Substitutions in an antibody Fv against the metal-binding protein SmbP

The surface covered by the binder was a helical face of SmbP, a metal-binding protein from Bacteroidota. It was rich in lysine, glutamate and histidine, with few hydrophobic side chains. All structures and effects on binding described here came from computation, not from experiment.

Target sequence: MEKIIESHKNAAKHLEEAAKHHHEAAKHHEAASHDKAHQSTIKACGHTAVAKDSQKEILKQHVAKK

Starting Fv: VH: EVKLVESGGGLVQPGGSLKLSCAASGITFSKYDMSWVRQTPEKRLEWVAYILSNGGVTYYPDTVKGRFTISRDNAKNSLYLQMSSLRSEDTAMYYCARIGSGSYGSHYFDVWGAGTTVTVSS VL: DIQMTQSPSSLSASLGGKVTITCKASQDVLKYLAWYQHKPGKGPRLLIQYASRLQPDIPSRFTGSGSGRDYSFSISNLEPEDIAIYYCLQDSDDYTFGGGTQLEIK

A model of the two together, with the target as the first chain:
């Protein structure tokens, strides 16, 4: 139970960080700073990957409870 | 309690190298992004490196990019900073910092160690 | 790079009084603004995140406000343990700290 709660919190944290970095990327594209936009995209994708790992752990814990 | 303990500071000549370590306890280390932040003799705080909890992405300010490398060993609950091509302006107290949960994707430093001193001087 | 201009660089005030510190960003930081307290021999302590959200263990006499480029931090009912250096931090795009404010109690 505590592991499921922590995994949800970790997923939420990283999904919010990914969204922030996508907003940064869009802002940099609008300013024609395409190199910075690329860097922000990489940060966003990195956080998304961490969130997906937490989601996989949540799914494992739900299956184990059955 | 969460505890971060830095080590590896010392005196080094310009152009030299030094590796800092940070031992974490009281947390599930592999769940947290981590960072290094330094305080200069002028009392300015400067961020120097960031690493994701899984080690997948690292990033740095331009001032240290190409000279500093952040890394982690989640099995040892340890964070590292490899510094090379050191300059006098790298003289500072170096802090290990944990990235906390923030609102709307904020990624502030919520837990800090007490620091380790690096002095770059001939 | 986002620059943070923190004012004043030093400040002297009486016990029980109130002080205000400001930070101005070179561009909109969208409330991604935190405030830290730093005392000698210790690491900095997070007081406020997201412009105005007080950390759980921090007394309510610490307050933060602002939006856009302009942010303020206040300490009311000053106590001796408030002697420290205070820093703002933007985390909108990478990290930039303000130059710091040394608070003295006279």
């Amino acid at each position: 139970m505590e592991k499921i709660i922590e995994s949800h919190k970790n997923a939420a944290k990283h999904l919010e960080e990914a969204a922030k970095h996508h907003h940064e990327a869009a802002k940099h594209h609008e300013a024609a700073s395409h190199d910075k936009a690329h860097q922000s995209t990489i940060k966003a994708c990195g956080h998304t990957a961490v969130a997906k790992d937490s989601q996989k752990e949540i799914l494992k814990q739900h299956v184990a409870k059955k | 309690e969460v505890k971060l303990v830095e080590s590896g500071g010392g005196l080094v000549q310009p152009g030299g190298s030094l590796k800092l370590s940070c031992a974490a306890s009281g947390i599930t280390f592999s769940k947290y992004d981590m960072s290094w932040v330094r305080q200069t003799p002028e009392k300015r705080l400067e961020w120097v490196a960031y690493i994701l909890s899984n080690g997948g992405v690292t990033y740095y300010p331009d001032t240290v990019k190409g000279r500093f490398t952040i890394s982690r060993d989640n099995a040892k609950n340890s964070l590292y900073l490899q510094m090379s091509s050191l300059r006098s302006e790298d003289t500072a107290m170096y802090y290990c910092a944990r990235i906390g949960s923030g609102s709307y994707g904020s990624h502030y430093f919520d837990v800090w160690g007490a620091g380790t001193t690096v002095t770059v001087s001939s | 790079d986002i620059q943070m201009t923190q004012s004043p660089s030093s400040l002297s005030a009486s016990l029980g009084g109130k002080v205000t510190i400001t930070c101005k960003a070179s561009q909109d930081v969208l409330k991604y603004l935190a405030w830290y307290q730093h005392k000698p021999g210790k690491g900095p302590r997070l007081l406020i995140q997201y412009a105005s959200r007080l950390q759980p263990d921090i007394p309510s006499r610490f307050t933060g406000s602002g939006s856009g480029r302009d942010y303020s931090f206040s300490i009311s009912n000053l106590e001796p343990e408030d002697i420290a250096i205070y820093y703002c931090l933007q985390d909108s795009d990478d990290y930039t700290f303000g130059g710091g404010t040394q608070l003295e109690i006279k």

Residues are numbered sequentially along each chain, not by an antibody scheme. Binder residues are marked VH or VL, and unmarked ones belong to the target. Each trial was built on the current lead and compared with it.

The first trial put alanine in place of VH Tyr50 and glutamate in place of VH Tyr59, probably making a worse binder. In CDR-H2, VH Tyr50 had hydrogen-bonded to Glu17 and VH Tyr59 had rested against Lys43. The variant could not be placed reliably on the target, so its contacts were unknown. Removing both rings may have left too little support, and the starting design stayed the current lead.

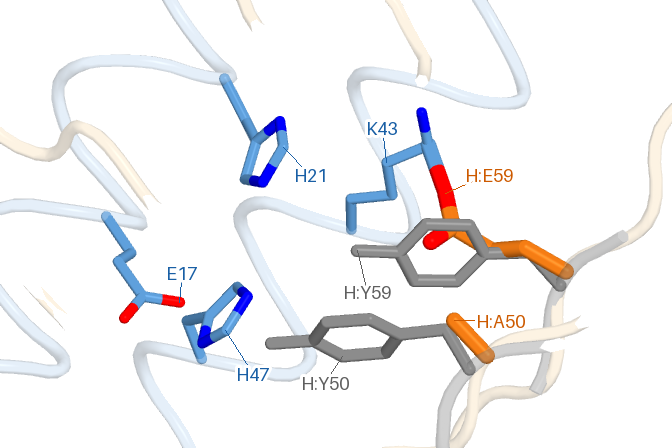
Alanine at VH 50 and glutamate at VH 59 near Glu17, His21, Lys43 and His47, with old side chains gray, new ones orange and target residues blue. The close-ups each come from a single predicted structure, whose polar contacts are dashed; the text goes by what most predictions agree on, which may be fewer bonds.

Lysine in place of VH Tyr32, with glutamine in place of VL Asp28, seemed to leave predicted affinity intact. The tyrosine, in CDR-H1, had only grazed Glu6, and the lysine found no lasting partner. VL 28 made no stable contact in either form. Although VH His107 gained a hydrogen bond to Glu17, the pair was not kept.

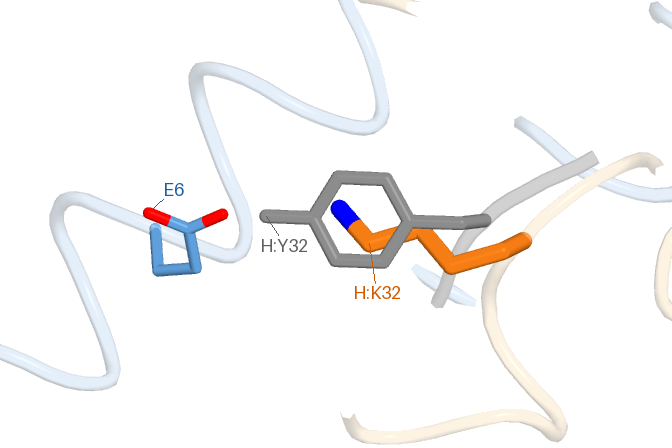
Lysine in place of VH Tyr32, shown with Glu6.

The next trial placed asparagine at VH Lys31 and threonine at VL Ser92, and the expected effect on affinity was beneficial. VH 31 brushed Glu6, Asn10 and His14 both before and after. In CDR-L3, VL Thr92 made a backbone hydrogen bond to Lys20, which the serine had scarcely reached. VL Asp93 gained a hydrogen bond to His21 and packing against Glu24, and VH His107 bonded to Glu17, though VL Asp91 lost its salt bridge to Lys20. A better-seated CDR-L3 may explain the gain, and both substitutions were carried forward.

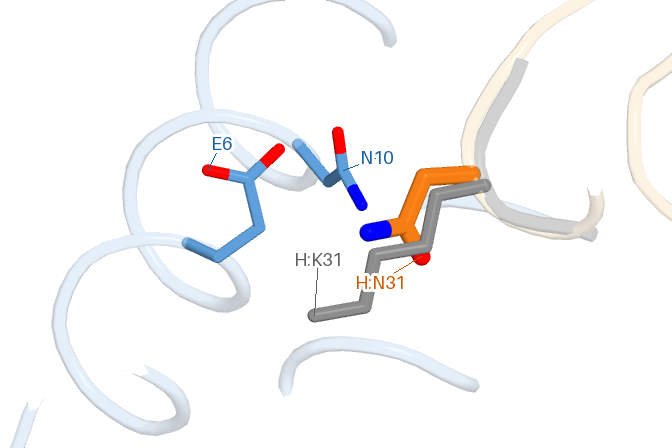
Asparagine in place of VH Lys31, shown with Glu6 and Asn10.

With glutamate in place of VH Ile99 and serine in place of VH His107, predicted affinity rose above that of the current lead. At the base of CDR-H3, the isoleucine had been only loosely touching Lys13 and Glu17. The glutamate formed a salt bridge with Lys13, plausibly outweighing its nearness to the like-charged Glu17. The serine kept the histidine's hydrogen bond to Lys20 but gave up the contacts with Glu17. New hydrogen bonds also joined VH Tyr50 to His47 and, through backbone, VL Asp93 to Lys43. This variant became the current lead.

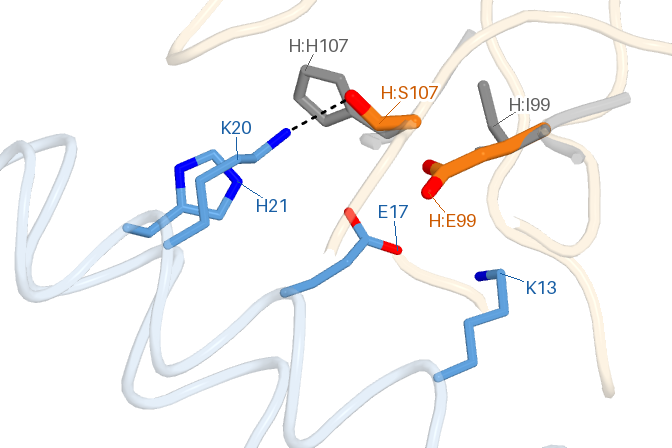
Glutamate at VH 99 and serine at VH 107, shown with Lys13, Glu17, Lys20 and His21.

Given glutamate in place of VL Tyr32 and tyrosine in place of VL Asp93, the Fv was predicted to bind far more loosely. The ring of VL Tyr32 had lain against Lys20, while VL Asp93 had hydrogen-bonded to His21, His28 and Ser40. No dependable model of the complex emerged. A bulky tyrosine may not have fitted that polar site, but the lost ring could also have mattered. Both substitutions were dropped.

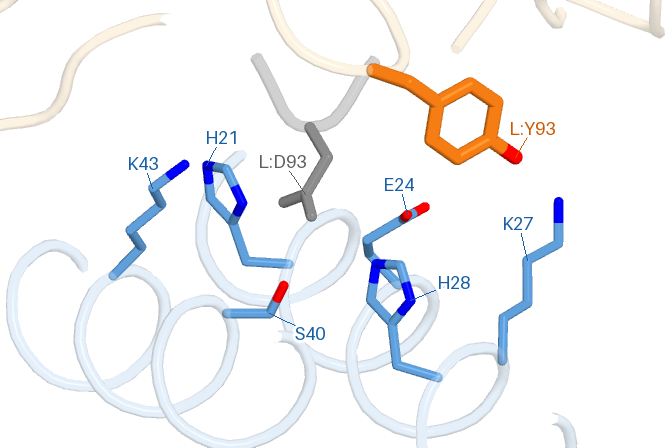
Tyrosine in place of VL Asp93, shown with His21, Glu24, His28, Ser40 and Lys43.

Serine in place of VH Gly105 and glycine in place of VH Ser107 probably made a much worse binder. Both CDR-H3 positions had hydrogen-bonded to Lys20, the glycine through its backbone. Afterwards VH Ser105 merely skimmed Lys13 and Glu16, and VH Gly107 made a backbone bond to Glu17. VH Tyr104 gained packing on Glu16, but this apparently did not compensate for releasing Lys20. The current lead stood.

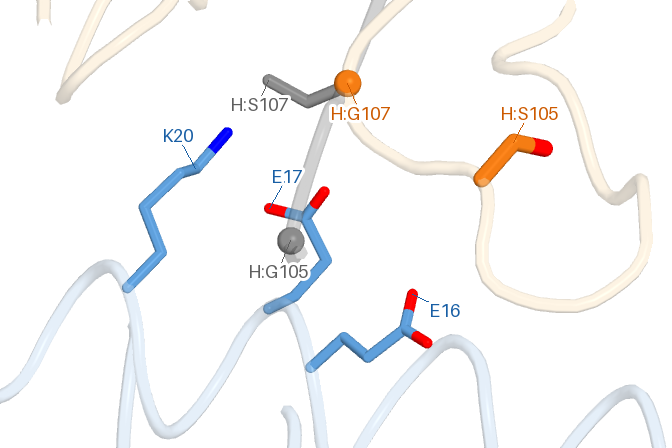
Serine at VH 105 and glycine at VH 107 near Glu16, Glu17 and Lys20, with the old binder laid onto the new pose.

Aspartate in place of both VH Tyr59 and VL Leu30 seemed to enhance modelled affinity. Where the tyrosine had simply packed against Lys43, VH Asp59 added a salt bridge to it and packed against Gln39, and VH Thr58 gained a backbone hydrogen bond to Gln39. VL 30, in CDR-L1, went from no stable contact to a faint one with Lys27. The charge pairing at Lys43 was the likelier cause, and both aspartates were kept. Unlike the earlier glutamate at VH 59, this acid had VH Tyr50 still beside it.

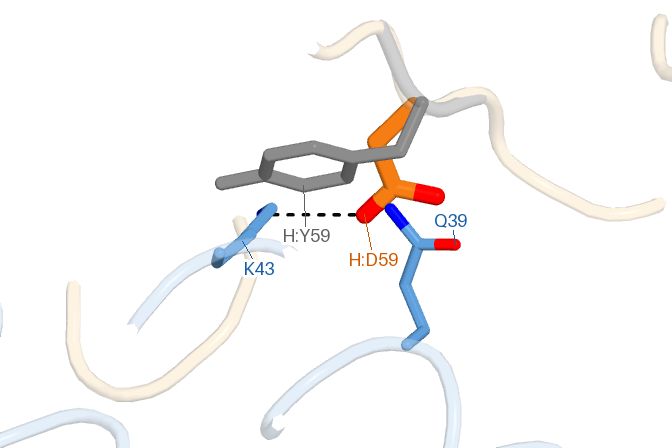
Aspartate in place of VH Tyr59, shown with Gln39 and Lys43.

For tryptophan in place of VH Glu99 and aspartate in place of VH Ser107, the expected effect on affinity was strongly detrimental. The tryptophan hardly reached Lys13, and that salt bridge was gone. The aspartate turned the hydrogen bond with Lys20 into a salt bridge but sat close to Glu17. An acid aimed at one lysine could thus meet repulsion from a neighbouring glutamate. Neither substitution was retained.

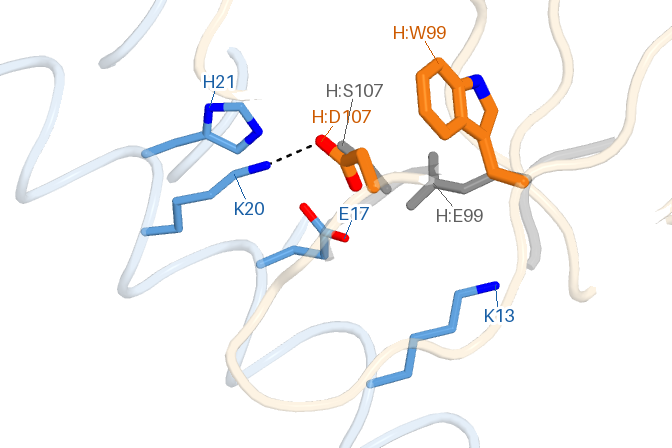
Tryptophan at VH 99 and aspartate at VH 107, shown with Lys13, Glu17, Lys20 and His21.

In the variant with histidine in place of VH Tyr104 and aspartate in place of VH Gly105, predicted affinity fell below that of the current lead. VH 104 lost its backbone hydrogen bond to Glu16, and VH 105 lost its own to Lys20. The aspartate instead lay against Glu16, an unpromising neighbour for an acid. The pair was set aside.

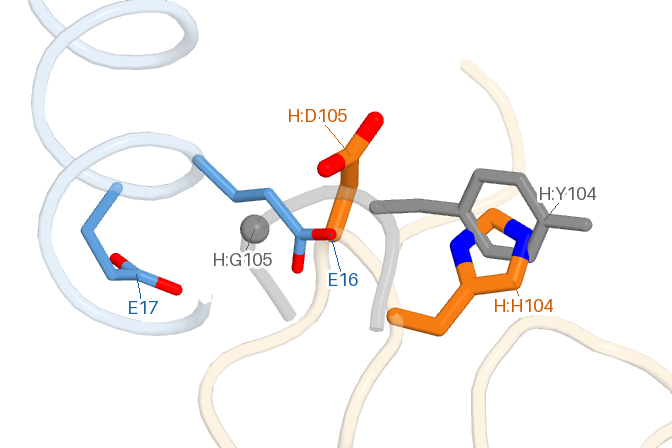
Histidine at VH 104 and aspartate at VH 105, shown with Glu16 and Glu17.

With arginine in place of VH Tyr104 and asparagine in place of VL Asp30, the Fv was predicted to bind about as tightly as the current lead, which stayed. The arginine lost the backbone bond to Glu16, only grazing that residue and Lys20, and the asparagine lost the faint contact with Lys27. Neither contact therefore appeared essential, which pointed toward VH 105 as the likelier problem in the previous trial.

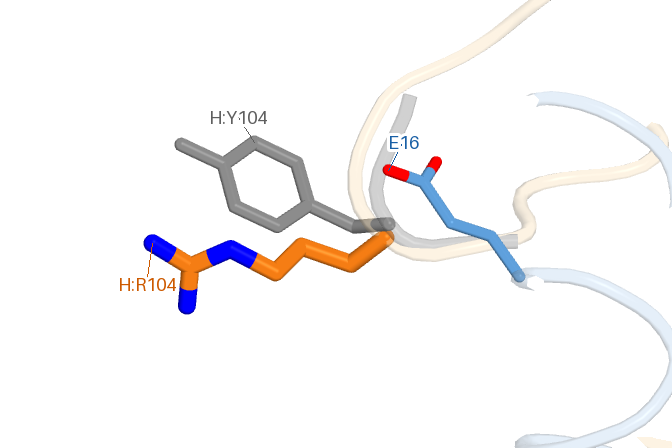
Arginine in place of VH Tyr104, shown with Glu16.

Arginine in place of VH Gly100 and alanine in place of VH Ser101 probably gave a worse binder. Both original residues had lightly touched Lys13. The alanine packed against it, but the arginine found no steady partner, and VH Ser107 lost its hydrogen bond to Lys20. A large cation replacing glycine may have distorted CDR-H3, and the variant was dropped.

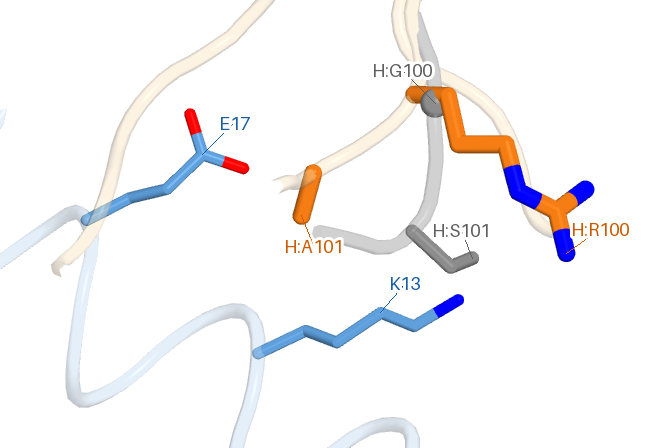
Arginine at VH 100 and alanine at VH 101, shown with Lys13 and Glu17.

Proline in place of VH Ser53, with leucine in place of VL Asp93, seemed to diminish predicted affinity. The proline packed more closely on His14 and Val50 than the serine had, and VH Asp33 gained a salt bridge to Lys13. The leucine lay against Lys36, Gln39, Ser40 and Lys43 but could not replace the aspartate's hydrogen bonds to His21, His28 and Ser40. CDR-H2 also lost contacts with Val50, Lys43 and Gln39. The added packing apparently fell short of these losses, and neither substitution was kept.

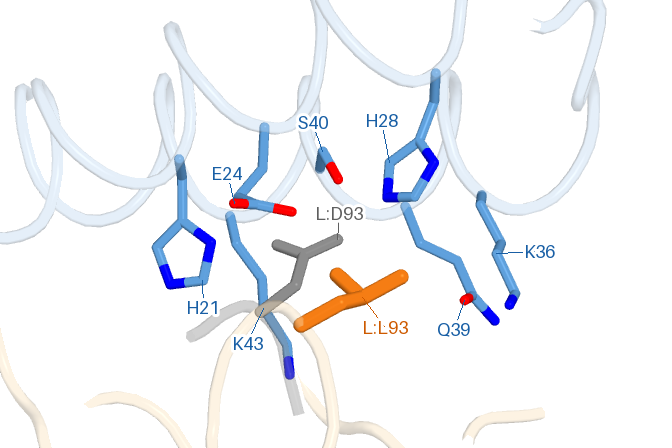
Leucine in place of VL Asp93, shown with His21, His28, Lys36, Gln39, Ser40 and Lys43.

When asparagine replaced VH Asp33 and proline replaced VH Ser106, the expected effect on affinity was severely detrimental. The asparagine removed a like-charge encounter with Glu17 and just brushed His14 and His47. VH 106 remained marginal to Glu17 and Lys20, yet its neighbours, VH Gly105 and VH Ser107, both lost their hydrogen bonds to Lys20. Proline's constrained backbone may have reshaped the loop. The current lead was unchanged.

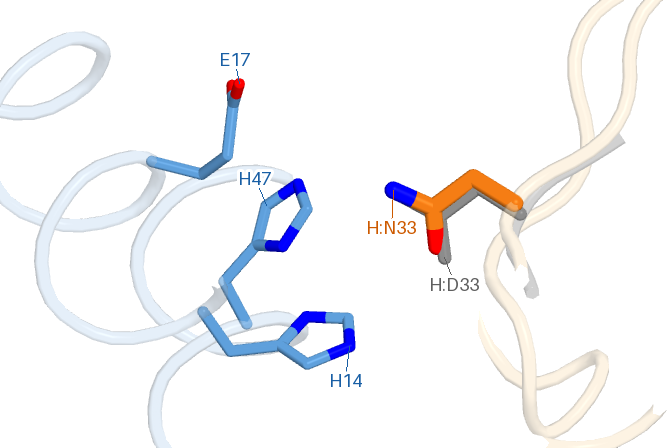
Asparagine in place of VH Asp33, shown with His14, Glu17 and His47.

With threonine in place of VH Val57 and glutamate in place of VH Gly105, predicted affinity fell far below that of the current lead. The more polar threonine still met Lys43 but lost the valine's packing on Ile42. The glutamate, barely reaching Glu16, forfeited the backbone bond to Lys20, as serine and aspartate had done there. Either loss could have contributed, and both substitutions were discarded.

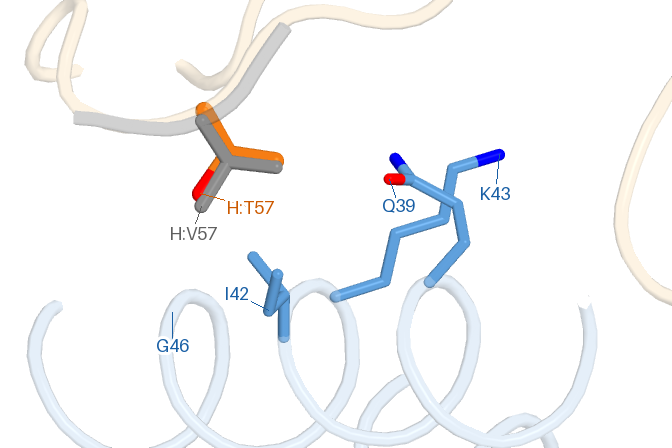
Threonine in place of VH Val57, shown with Gln39, Ile42, Lys43 and Gly46.

Carrying asparagine in place of VH Ser53 and phenylalanine in place of VL Tyr32, the Fv was predicted to bind more loosely. The new asparagine packed against Val50, but VH Asn54 ceased to do so, and the phenylalanine lay on Lys20 as the tyrosine had. These contacts did not clearly explain the decline. The pair was not adopted.

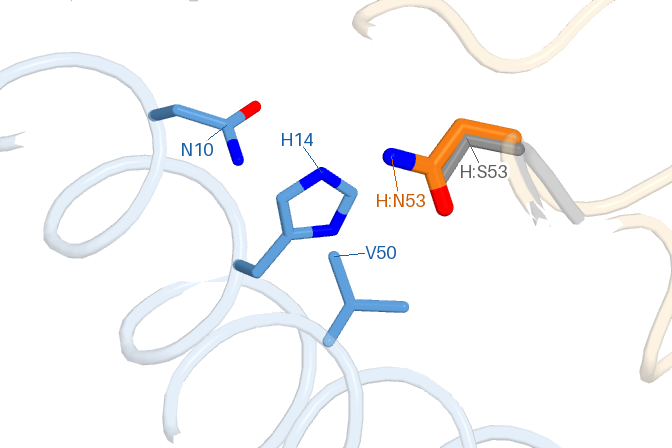
Asparagine in place of VH Ser53, shown with Asn10, His14 and Val50.

Glutamine in place of VH Leu52 and asparagine in place of VH Ser106 probably made a far worse binder. The leucine had packed across Gly46, His47 and Val50. The glutamine stayed on Gly46 and hydrogen-bonded to His47 and the backbone of Lys43, but left Val50. VH 106 again made only marginal contact. New hydrogen bonds seemed a poor exchange for hydrophobic packing, although an effect of VH 106 on its loop could not be excluded. The variant was dropped.

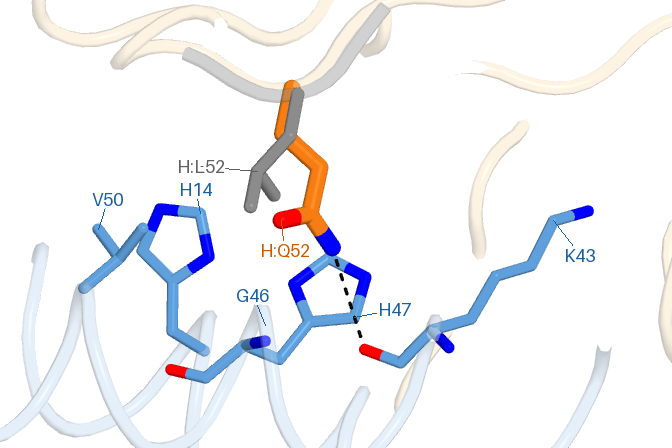
Glutamine in place of VH Leu52, shown with Lys43, Gly46, His47 and Val50.

The best design overall came from the seventh trial and was predicted to bind far better than the starting Fv, with a confidently modelled interface. It carried Asn31, Asp59, Glu99 and Ser107 in VH, and Asp30 and Thr92 in VL.

Final Fv: VH: EVKLVESGGGLVQPGGSLKLSCAASGITFSNYDMSWVRQTPEKRLEWVAYILSNGGVTDYPDTVKGRFTISRDNAKNSLYLQMSSLRSEDTAMYYCAREGSGSYGSSYFDVWGAGTTVTVSS VL: DIQMTQSPSSLSASLGGKVTITCKASQDVDKYLAWYQHKPGKGPRLLIQYASRLQPDIPSRFTGSGSGRDYSFSISNLEPEDIAIYYCLQDTDDYTFGGGTQLEIK

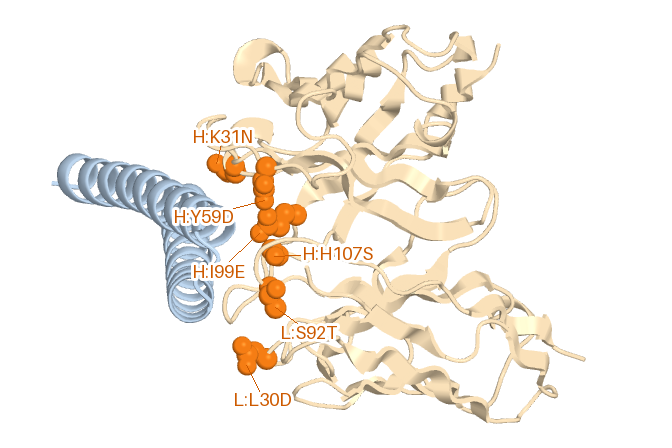
The whole final complex, with the target pale blue, the binder pale orange and side chains that differ from the start as orange spheres.

Because substitutions came in pairs, the lessons for single positions remained inferences. The predictions favored acids facing the target's lysines: VH Glu99 at Lys13 and VH Asp59 at Lys43, with the framework residue VL Asp1 also pairing with Lys36. Around Lys20 they favored a glycine at VH 105, a small neutral hydrogen-bonding side chain at VH 107, the ring of VL Tyr32, and backbone bonds from VL Asp91 and VL Thr92. They also favored a short polar side chain, aspartate, at VL 93 for His21, His28 and Ser40, tyrosine at VH 50 for Lys43 and His47, and aliphatic residues at VH 52 and VH 57 over the patch from Ile42 to Val50.

The predictions disfavored variants that replaced the CDR-H3 glycines, altered VH Ser106, put large hydrophobic residues at VH 99 or VL 93, or made the aliphatic contacts polar. Relieving the like-charge encounter between VH Asp33 and Glu17 never accompanied a predicted gain, whereas every variant that lost a CDR-H3 hydrogen bond to Lys20 was predicted to bind less well.